A binder for this site must solve two chemical problems at once: covering aromatic and aliphatic side chains, and accommodating the charged groups beside them, which are costly to take out of water. The target is an alpha glucuronidase N-terminal domain-containing protein from Chitinophagaceae.

Target sequence: MRIKAILFFLLCFTGYAKNYAQFITEVKGINTFSLSDAVICIDVNDAALVQKAAALLQQDIEMVTGKKLFISNKTPASSKTMIIIGTAENSALIKQLIQQKKISAGSIKNKWEGYQIQSIKNPFKGIDNALVLTGSDRRGTAFGVFELSKQIGVSPWYWWADVPVKKRPEIFVKANTFITC

The starting design is a two-helix minibinder of 73 residues: SKAELYAILSKIADILEKLMEKLDKKIEKAEKEAKKHGATDKSKKKIKKLKDILQFLEHKFRPVMAMMFALQQ

Structure prediction before any mutation:
Amino acid sequence: MRIKAILFFLLCFTGYAKNYAQFITEVKGINTFSLSDAVICIDVNDAALVQKAAALLQQDIEMVTGKKLFISNKTPASSKTMIIIGTAENSALIKQLIQQKKISAGSIKNKWEGYQIQSIKNPFKGIDNALVLTGSDRRGTAFGVFELSKQIGVSPWYWWADVPVKKRPEIFVKANTFITC
Amino acid sequence: SKAELYAILSKIADILEKLMEKLDKKIEKAEKEAKKHGATDKSKKKIKKLKDILQFLEHKFRPVMAMMFALQQ
Repeated sequence: MRIKAILFFLLCFTGYAKNYAQFITEVKGINTFSLSDAVICIDVNDAALVQKAAALLQQDIEMVTGKKLFISNKTPASSKTMIIIGTAENSALIKQLIQQKKISAGSIKNKWEGYQIQSIKNPFKGIDNALVLTGSDRRGTAFGVFELSKQIGVSPWYWWADVPVKKRPEIFVKANTFITC
Repeated sequence: SKAELYAILSKIADILEKLMEKLDKKIEKAEKEAKKHGATDKSKKKIKKLKDILQFLEHKFRPVMAMMFALQQ
């Protein structure tokens, strides 16, 4: 009983459940791309909540990596990596990716407060990689952003309980990432 | 229950979103007027007060949204 109980608790605390949808890593891998010089890209006409979620992500990434990423409404000229955040109905960037068949929003269609997170190559001319956060509505989009913040190490409880944040100078996205909720 | 707590938080979040959007618009209008006509001590104090209120609302909004997110996990 003691060995089985200890093993059960170790499985719960060693992050067995927390690794099921892990797409962020601290170690550069064969099929990863860095977020260290990414630009956060949003549509200014998307919901106000999406604008605020992007600003919160910028703060969370800065807290983890020490780098304050730019937030832009255009494809960046100086960076090859984008973090694209948008509501499927309202974001011109997301609509363009769907029209060009770079992503599909089918997994969140007809969901309330649903989101998907997908890494893609060559989202636009001159851009090598994107991590795309798409919501079915404004809250789903914000929840997708909070999932990314959680993955990089900012607990959703940080603001309630002053949970420490581990510094991670570099964070990488696994290529072929696709998660939905 | 979790569902009842989520519904309460959702209503609070809606109220906070609407208040923050209203303040954003008031601040934007006040800053535009100050640029057009020149800033005064009165206009600077008004803009600062509006920004302080907005910051207070944003400080309350994030933990509400974070709790809603955590309740869905």

All structures and binding changes here are computed predictions, not measurements. Initially, the binder's first helix offers acidic side chains to target Lys52, Arg138 and Arg139, while its second lies against target Phe143, Phe146, Trp157 and Trp160. Each round mutates the baseline, the best binder so far.

Round 1 changes arginine 62 to serine, proline 63 to alanine and phenylalanine 69 to leucine, and the variant shows improved predicted binding. Binder position 62 trades a salt bridge with target Asp60 for contact with target Phe146. Ala63 of the binder stays against target Trp160, and its Leu69 fits against target Tyr115, Phe143 and Glu147. Removing proline may steady the helix, but no single mutation can be credited. All three enter the baseline.

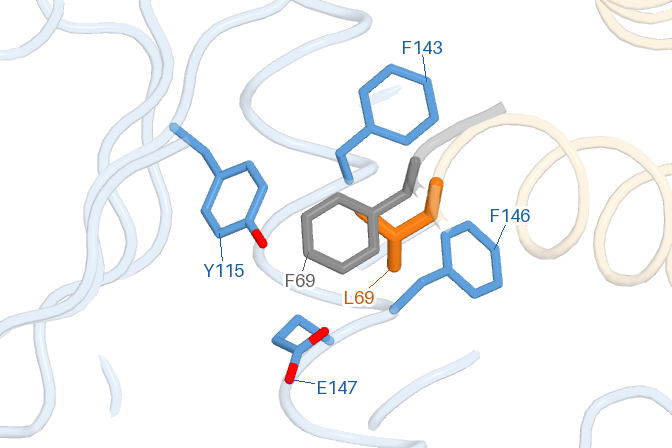
Phenylalanine 69 (gray, old binder overlaid on the new pose) to leucine (orange), with target Tyr115, Phe143, Phe146 and Glu147 (blue). Only one of the repeated predictions is pictured each time, with dashes for its possible hydrogen bonds; the text goes by what most predictions agree on, which may be fewer bonds.

Round 2, phenylalanine 61 to histidine and methionine 68 to proline, is expected to give far weaker binding than the baseline. The original side chains cover target Leu49, Phe146, Arg139 and Phe143. The variant cannot be placed reliably, so chemistry is the only guide: histidine is more polar, and proline disrupts helices.

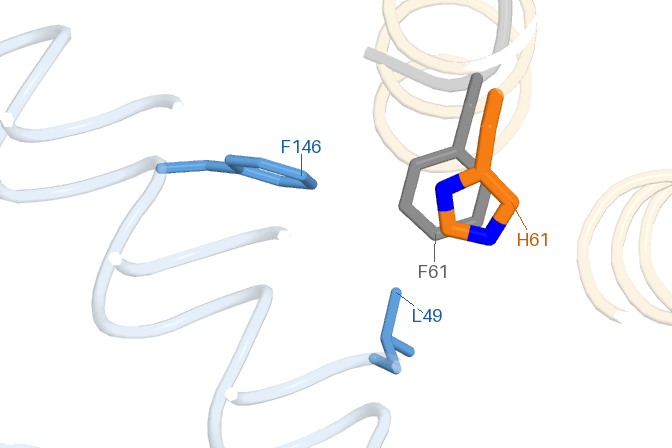
Phenylalanine 61 to histidine, with target Leu49 and Phe146.

Round 3 takes glutamate 17 to leucine, serine 62 to alanine and alanine 70 to asparagine, and shows essentially unchanged modelled binding. Binder Leu17 loses the salt bridge to target Arg138 but lies against target Leu49 and Lys52, while binder Asn70 reaches target Leu11. New packing may offset the lost charge pair. The baseline stays.

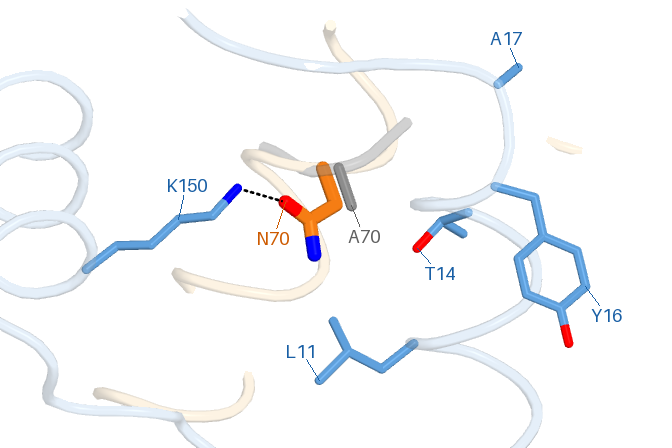
Alanine 70 to asparagine, with target Leu11, Thr14 and Tyr16.

Round 4 changes glutamate 17 to aspartate, leucine 54 to alanine and glutamate 58 to valine, and predicted binding is greatly reduced. The aspartate still pairs with target Arg138, and the leucine had only grazed the target. The valine keeps contact with target Lys52 and Leu56 but cannot pair with the lysine's charge, a plausible cause of the drop.

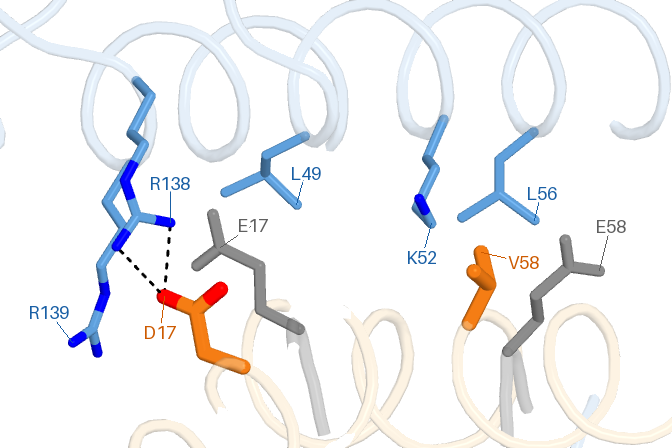
Glutamate 58 to valine and glutamate 17 to aspartate, with target Lys52, Leu56 and Arg138.

Round 5, aspartate 24 to serine, alanine 66 to isoleucine and leucine 69 to methionine, is expected to bind on par with the baseline, which stands. The serine replaces a salt bridge to target Lys52 with a hydrogen bond, the isoleucine adds target Phe146, and the methionine loses target Tyr115. These trades may cancel.

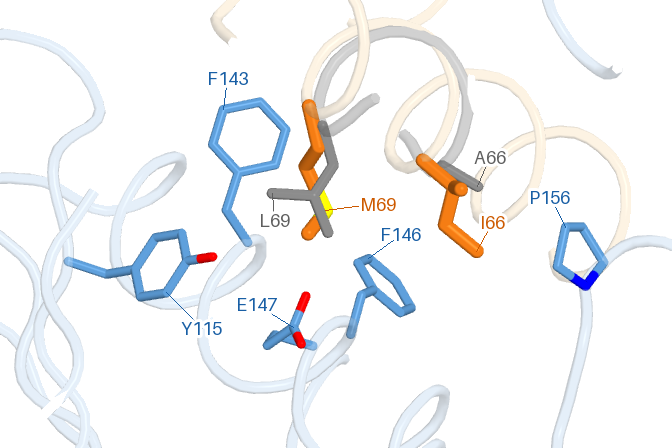
Leucine 69 to methionine and alanine 66 to isoleucine, with target Tyr115, Phe143 and Phe146.

Round 6 changes aspartate 24 to glutamate, methionine 67 to leucine and alanine 70 to threonine, shows about the same computed binding, and is set aside. The first two mutations conserve both their chemistry and their partners, target Lys52 and Trp157. The threonine finds no lasting contact.

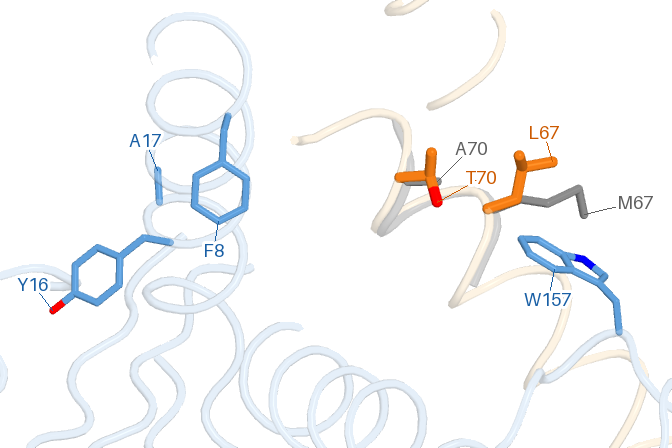
Methionine 67 to leucine and alanine 70 to threonine, with target Tyr16, Ala17 and Trp157.

Round 7, alanine 70 to glycine, leaves predicted binding about level and is not kept. The glycine merely brushes target Phe13, Thr14 and Ala17, suggesting that this position contributes little.

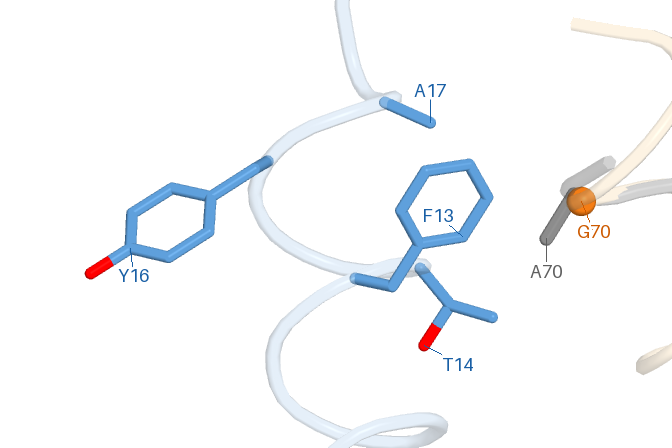
Alanine 70 to glycine, with target Phe13, Thr14 and Ala17.

Round 8 changes glutamate 58 to alanine and alanine 63 to leucine, and much weaker binding is expected. The salt bridge from binder position 58 to target Lys52 disappears again, the leucine meets target Trp157 instead of Trp160, and the binder shifts. Lost charge, added bulk or both could be responsible.

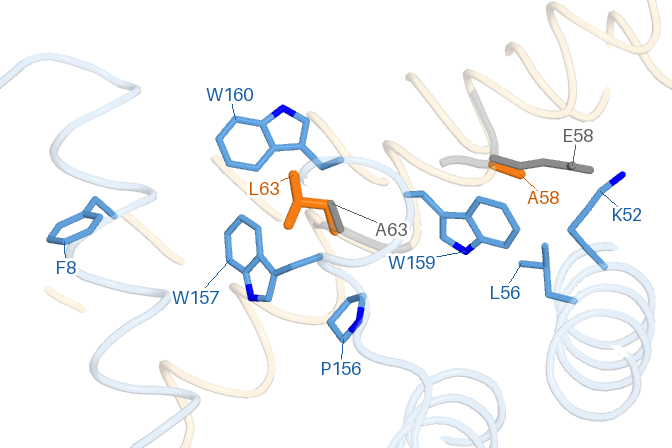
Alanine 63 to leucine and glutamate 58 to alanine, with target Lys52, Trp157 and Trp160.

Round 9, lysine 60 to leucine and glutamine 72 to arginine, shows better modelled binding. The leucine gives target Trp160 an uncharged neighbor, probably easier to bury than lysine. Binder position 72 exchanges contact with target Phe143 for a hydrogen bond to the backbone of target Glu113. Binder Phe56 also settles against target Trp159 and Trp160. Both mutations join the baseline, their separate shares unknown.

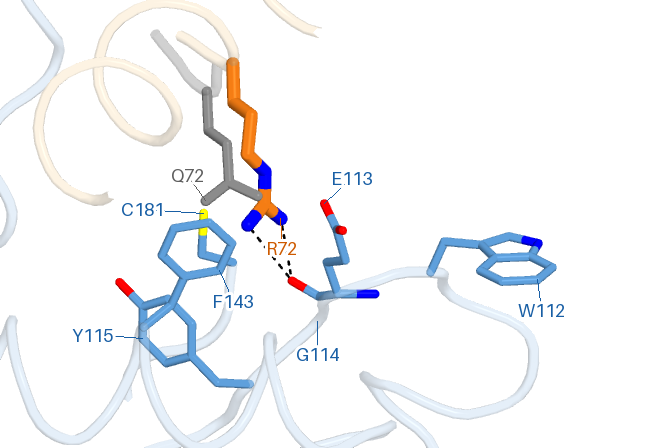
Glutamine 72 to arginine, with target Glu113, Gly114 and Phe143.

Round 10 takes tyrosine 6 to asparagine and methionine 65 to lysine, and predicted binding falls sharply. The methionine nestles among target Arg139, Ala142, Phe143 and Phe146. Lysine brings a positive charge into this largely nonpolar pocket, close to the arginine, likely paying for both burial and repulsion. The tyrosine's hydrogen bond to target Glu113 is also lost.

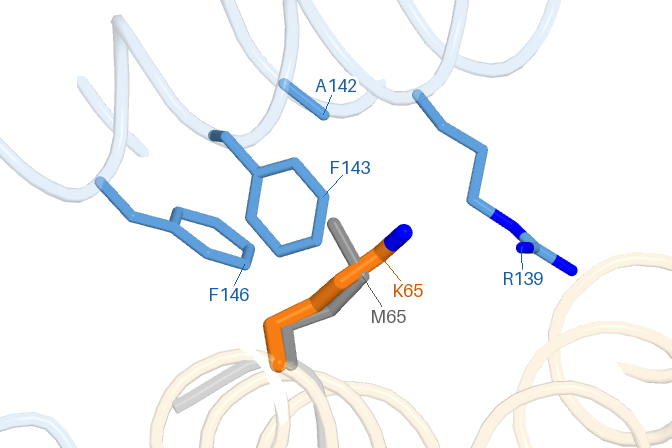
Methionine 65 to lysine, with target Arg139, Ala142, Phe143 and Phe146.

Round 11, glutamate 21 to methionine, is expected to roughly match the baseline and is not adopted. Methionine retains contact with target Ala48 and adds target Lys52, so an extra contact need not bring a gain.

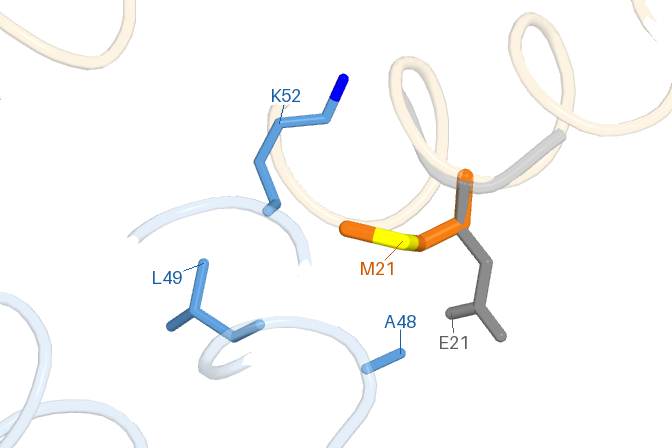
Glutamate 21 to methionine, with target Ala48, Leu49 and Lys52.

Round 12 changes leucine 54 to asparagine, phenylalanine 56 to leucine and alanine 66 to glutamine, and shows similar computed binding. Binder Leu56 still covers target Trp159 and Trp160, so a ring seems optional there. The glutamine keeps target Pro156 while swapping target Trp157 for Phe146. The baseline holds.

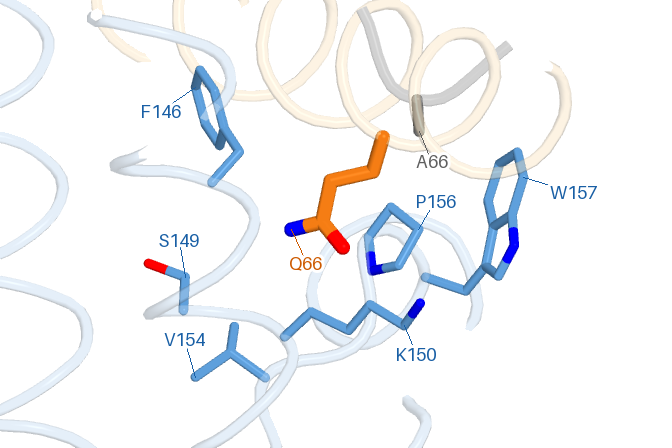
Alanine 66 to glutamine, with target Phe146, Pro156 and Trp157.

Round 13 combines serine 10 to tyrosine, phenylalanine 61 to alanine and methionine 65 to phenylalanine, and predicted binding is reduced. The tyrosine forfeits hydrogen bonding to target Arg139, and the alanine no longer reaches target Leu49 or Phe146. The new binder Phe65 touches both, apparently without making up the losses.

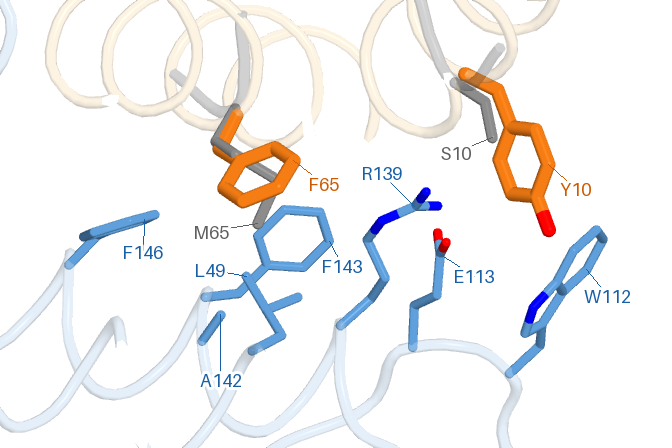
Methionine 65 to phenylalanine and serine 10 to tyrosine, with target Leu49, Glu113, Arg139 and Phe146.

Round 14, leucine 60 to phenylalanine, gives expected binding on par with the baseline. Either hydrophobic side chain rests on target Trp160, and leucine is retained.

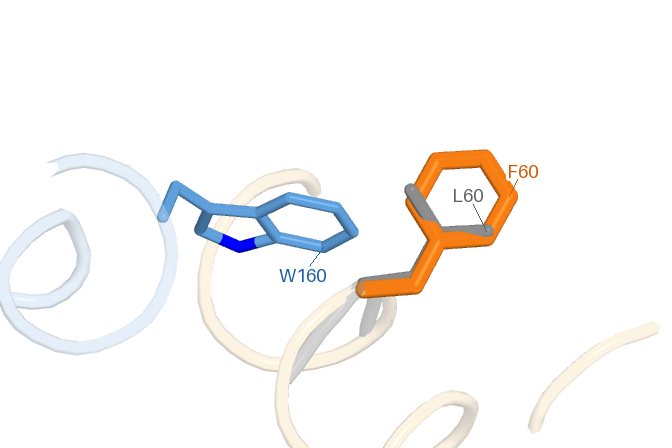
Leucine 60 to phenylalanine, with target Trp160.

Round 15, serine 62 to arginine, shows better predicted binding. Where serine scarcely reaches target Phe146 and Pro156, arginine lies against both and restores the salt bridge to target Asp60. Its long stem and charged tip seem suited to this mixed surface, suggesting that round 1 gained despite removing it. The arginine enters the baseline.

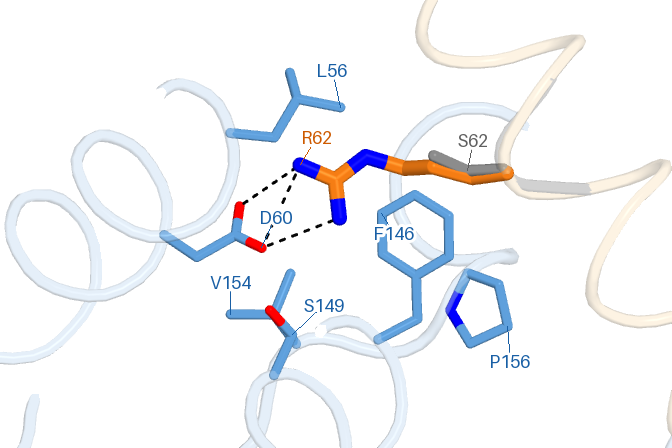
Serine 62 to arginine, with target Asp60, Phe146 and Pro156.

Round 16 changes glutamate 17 to alanine, histidine 59 to arginine and leucine 69 to phenylalanine, and modelled binding is greatly reduced. The alanine gives up salt bridges to target Arg138 and Arg139, the new arginine loses target Tyr158, and the phenylalanine adds target Tyr20 and Cys181. Since round 3 tolerates leucine at binder position 17, lost charge may not be the whole explanation.

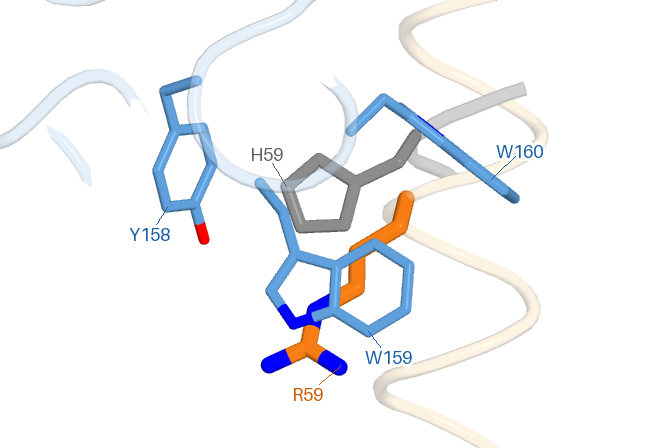
Histidine 59 to arginine, with target Tyr158, Trp159 and Trp160.

Round 17, alanine 13 to glycine, leucine 60 to phenylalanine and alanine 66 to isoleucine, is expected to bind more weakly than the baseline. The phenylalanine now only skims target Trp160, and binder Met67 loses target Trp157. Both larger residues were tolerated in separate rounds, so their combination, or glycine loosening the first helix, may be the cause.

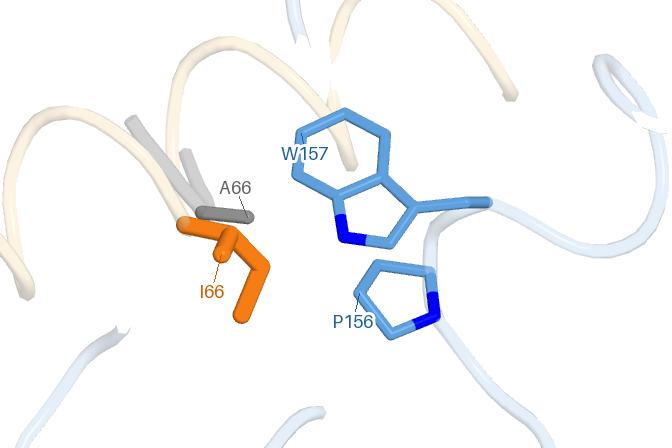
Alanine 66 to isoleucine, with target Pro156 and Trp157.

The best design is the round 15 baseline, predicted to bind far better than the start, with a confidently modelled interface. It carries lysine 60 to leucine, proline 63 to alanine, phenylalanine 69 to leucine and glutamine 72 to arginine.

Final sequence: SKAELYAILSKIADILEKLMEKLDKKIEKAEKEAKKHGATDKSKKKIKKLKDILQFLEHLFRAVMAMMLALRQ

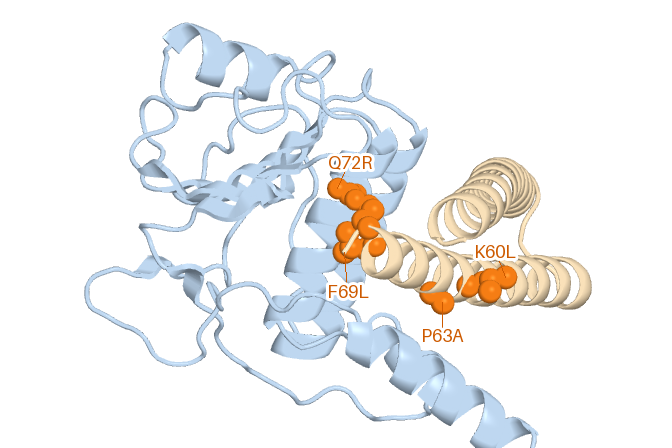
The final complex, with the target pale blue, the binder pale orange and side chains that differ from the start as orange spheres.

The predictions favor a hydrophobic second helix edged with complementary charges. Binder Phe61, Met65 and Leu69 cover the patch formed by target Leu49, Phe143 and Phe146, while binder His59 and nonpolar residues at 56 and 60 meet the target's aromatic stretch from Tyr158 to Trp160. Binder Arg62, paired with target Asp60, is the only gain traced to one mutation. An acid at binder position 58, facing target Lys52, also appears important, though it is never changed alone. Around this core, binder Ser10, Asp14 and Glu17 engage target Arg138 and Arg139, and binder Tyr6 and Arg72 hydrogen-bond to target Glu113.

Binder positions 21, 24 and 70 tolerate the substitutions tried. Judging from combined mutations, the predictions disfavor a binder with a positive charge at 65, a small or polar residue at 61, an uncharged one at 58, proline within the second helix, or possibly extra bulk at 63.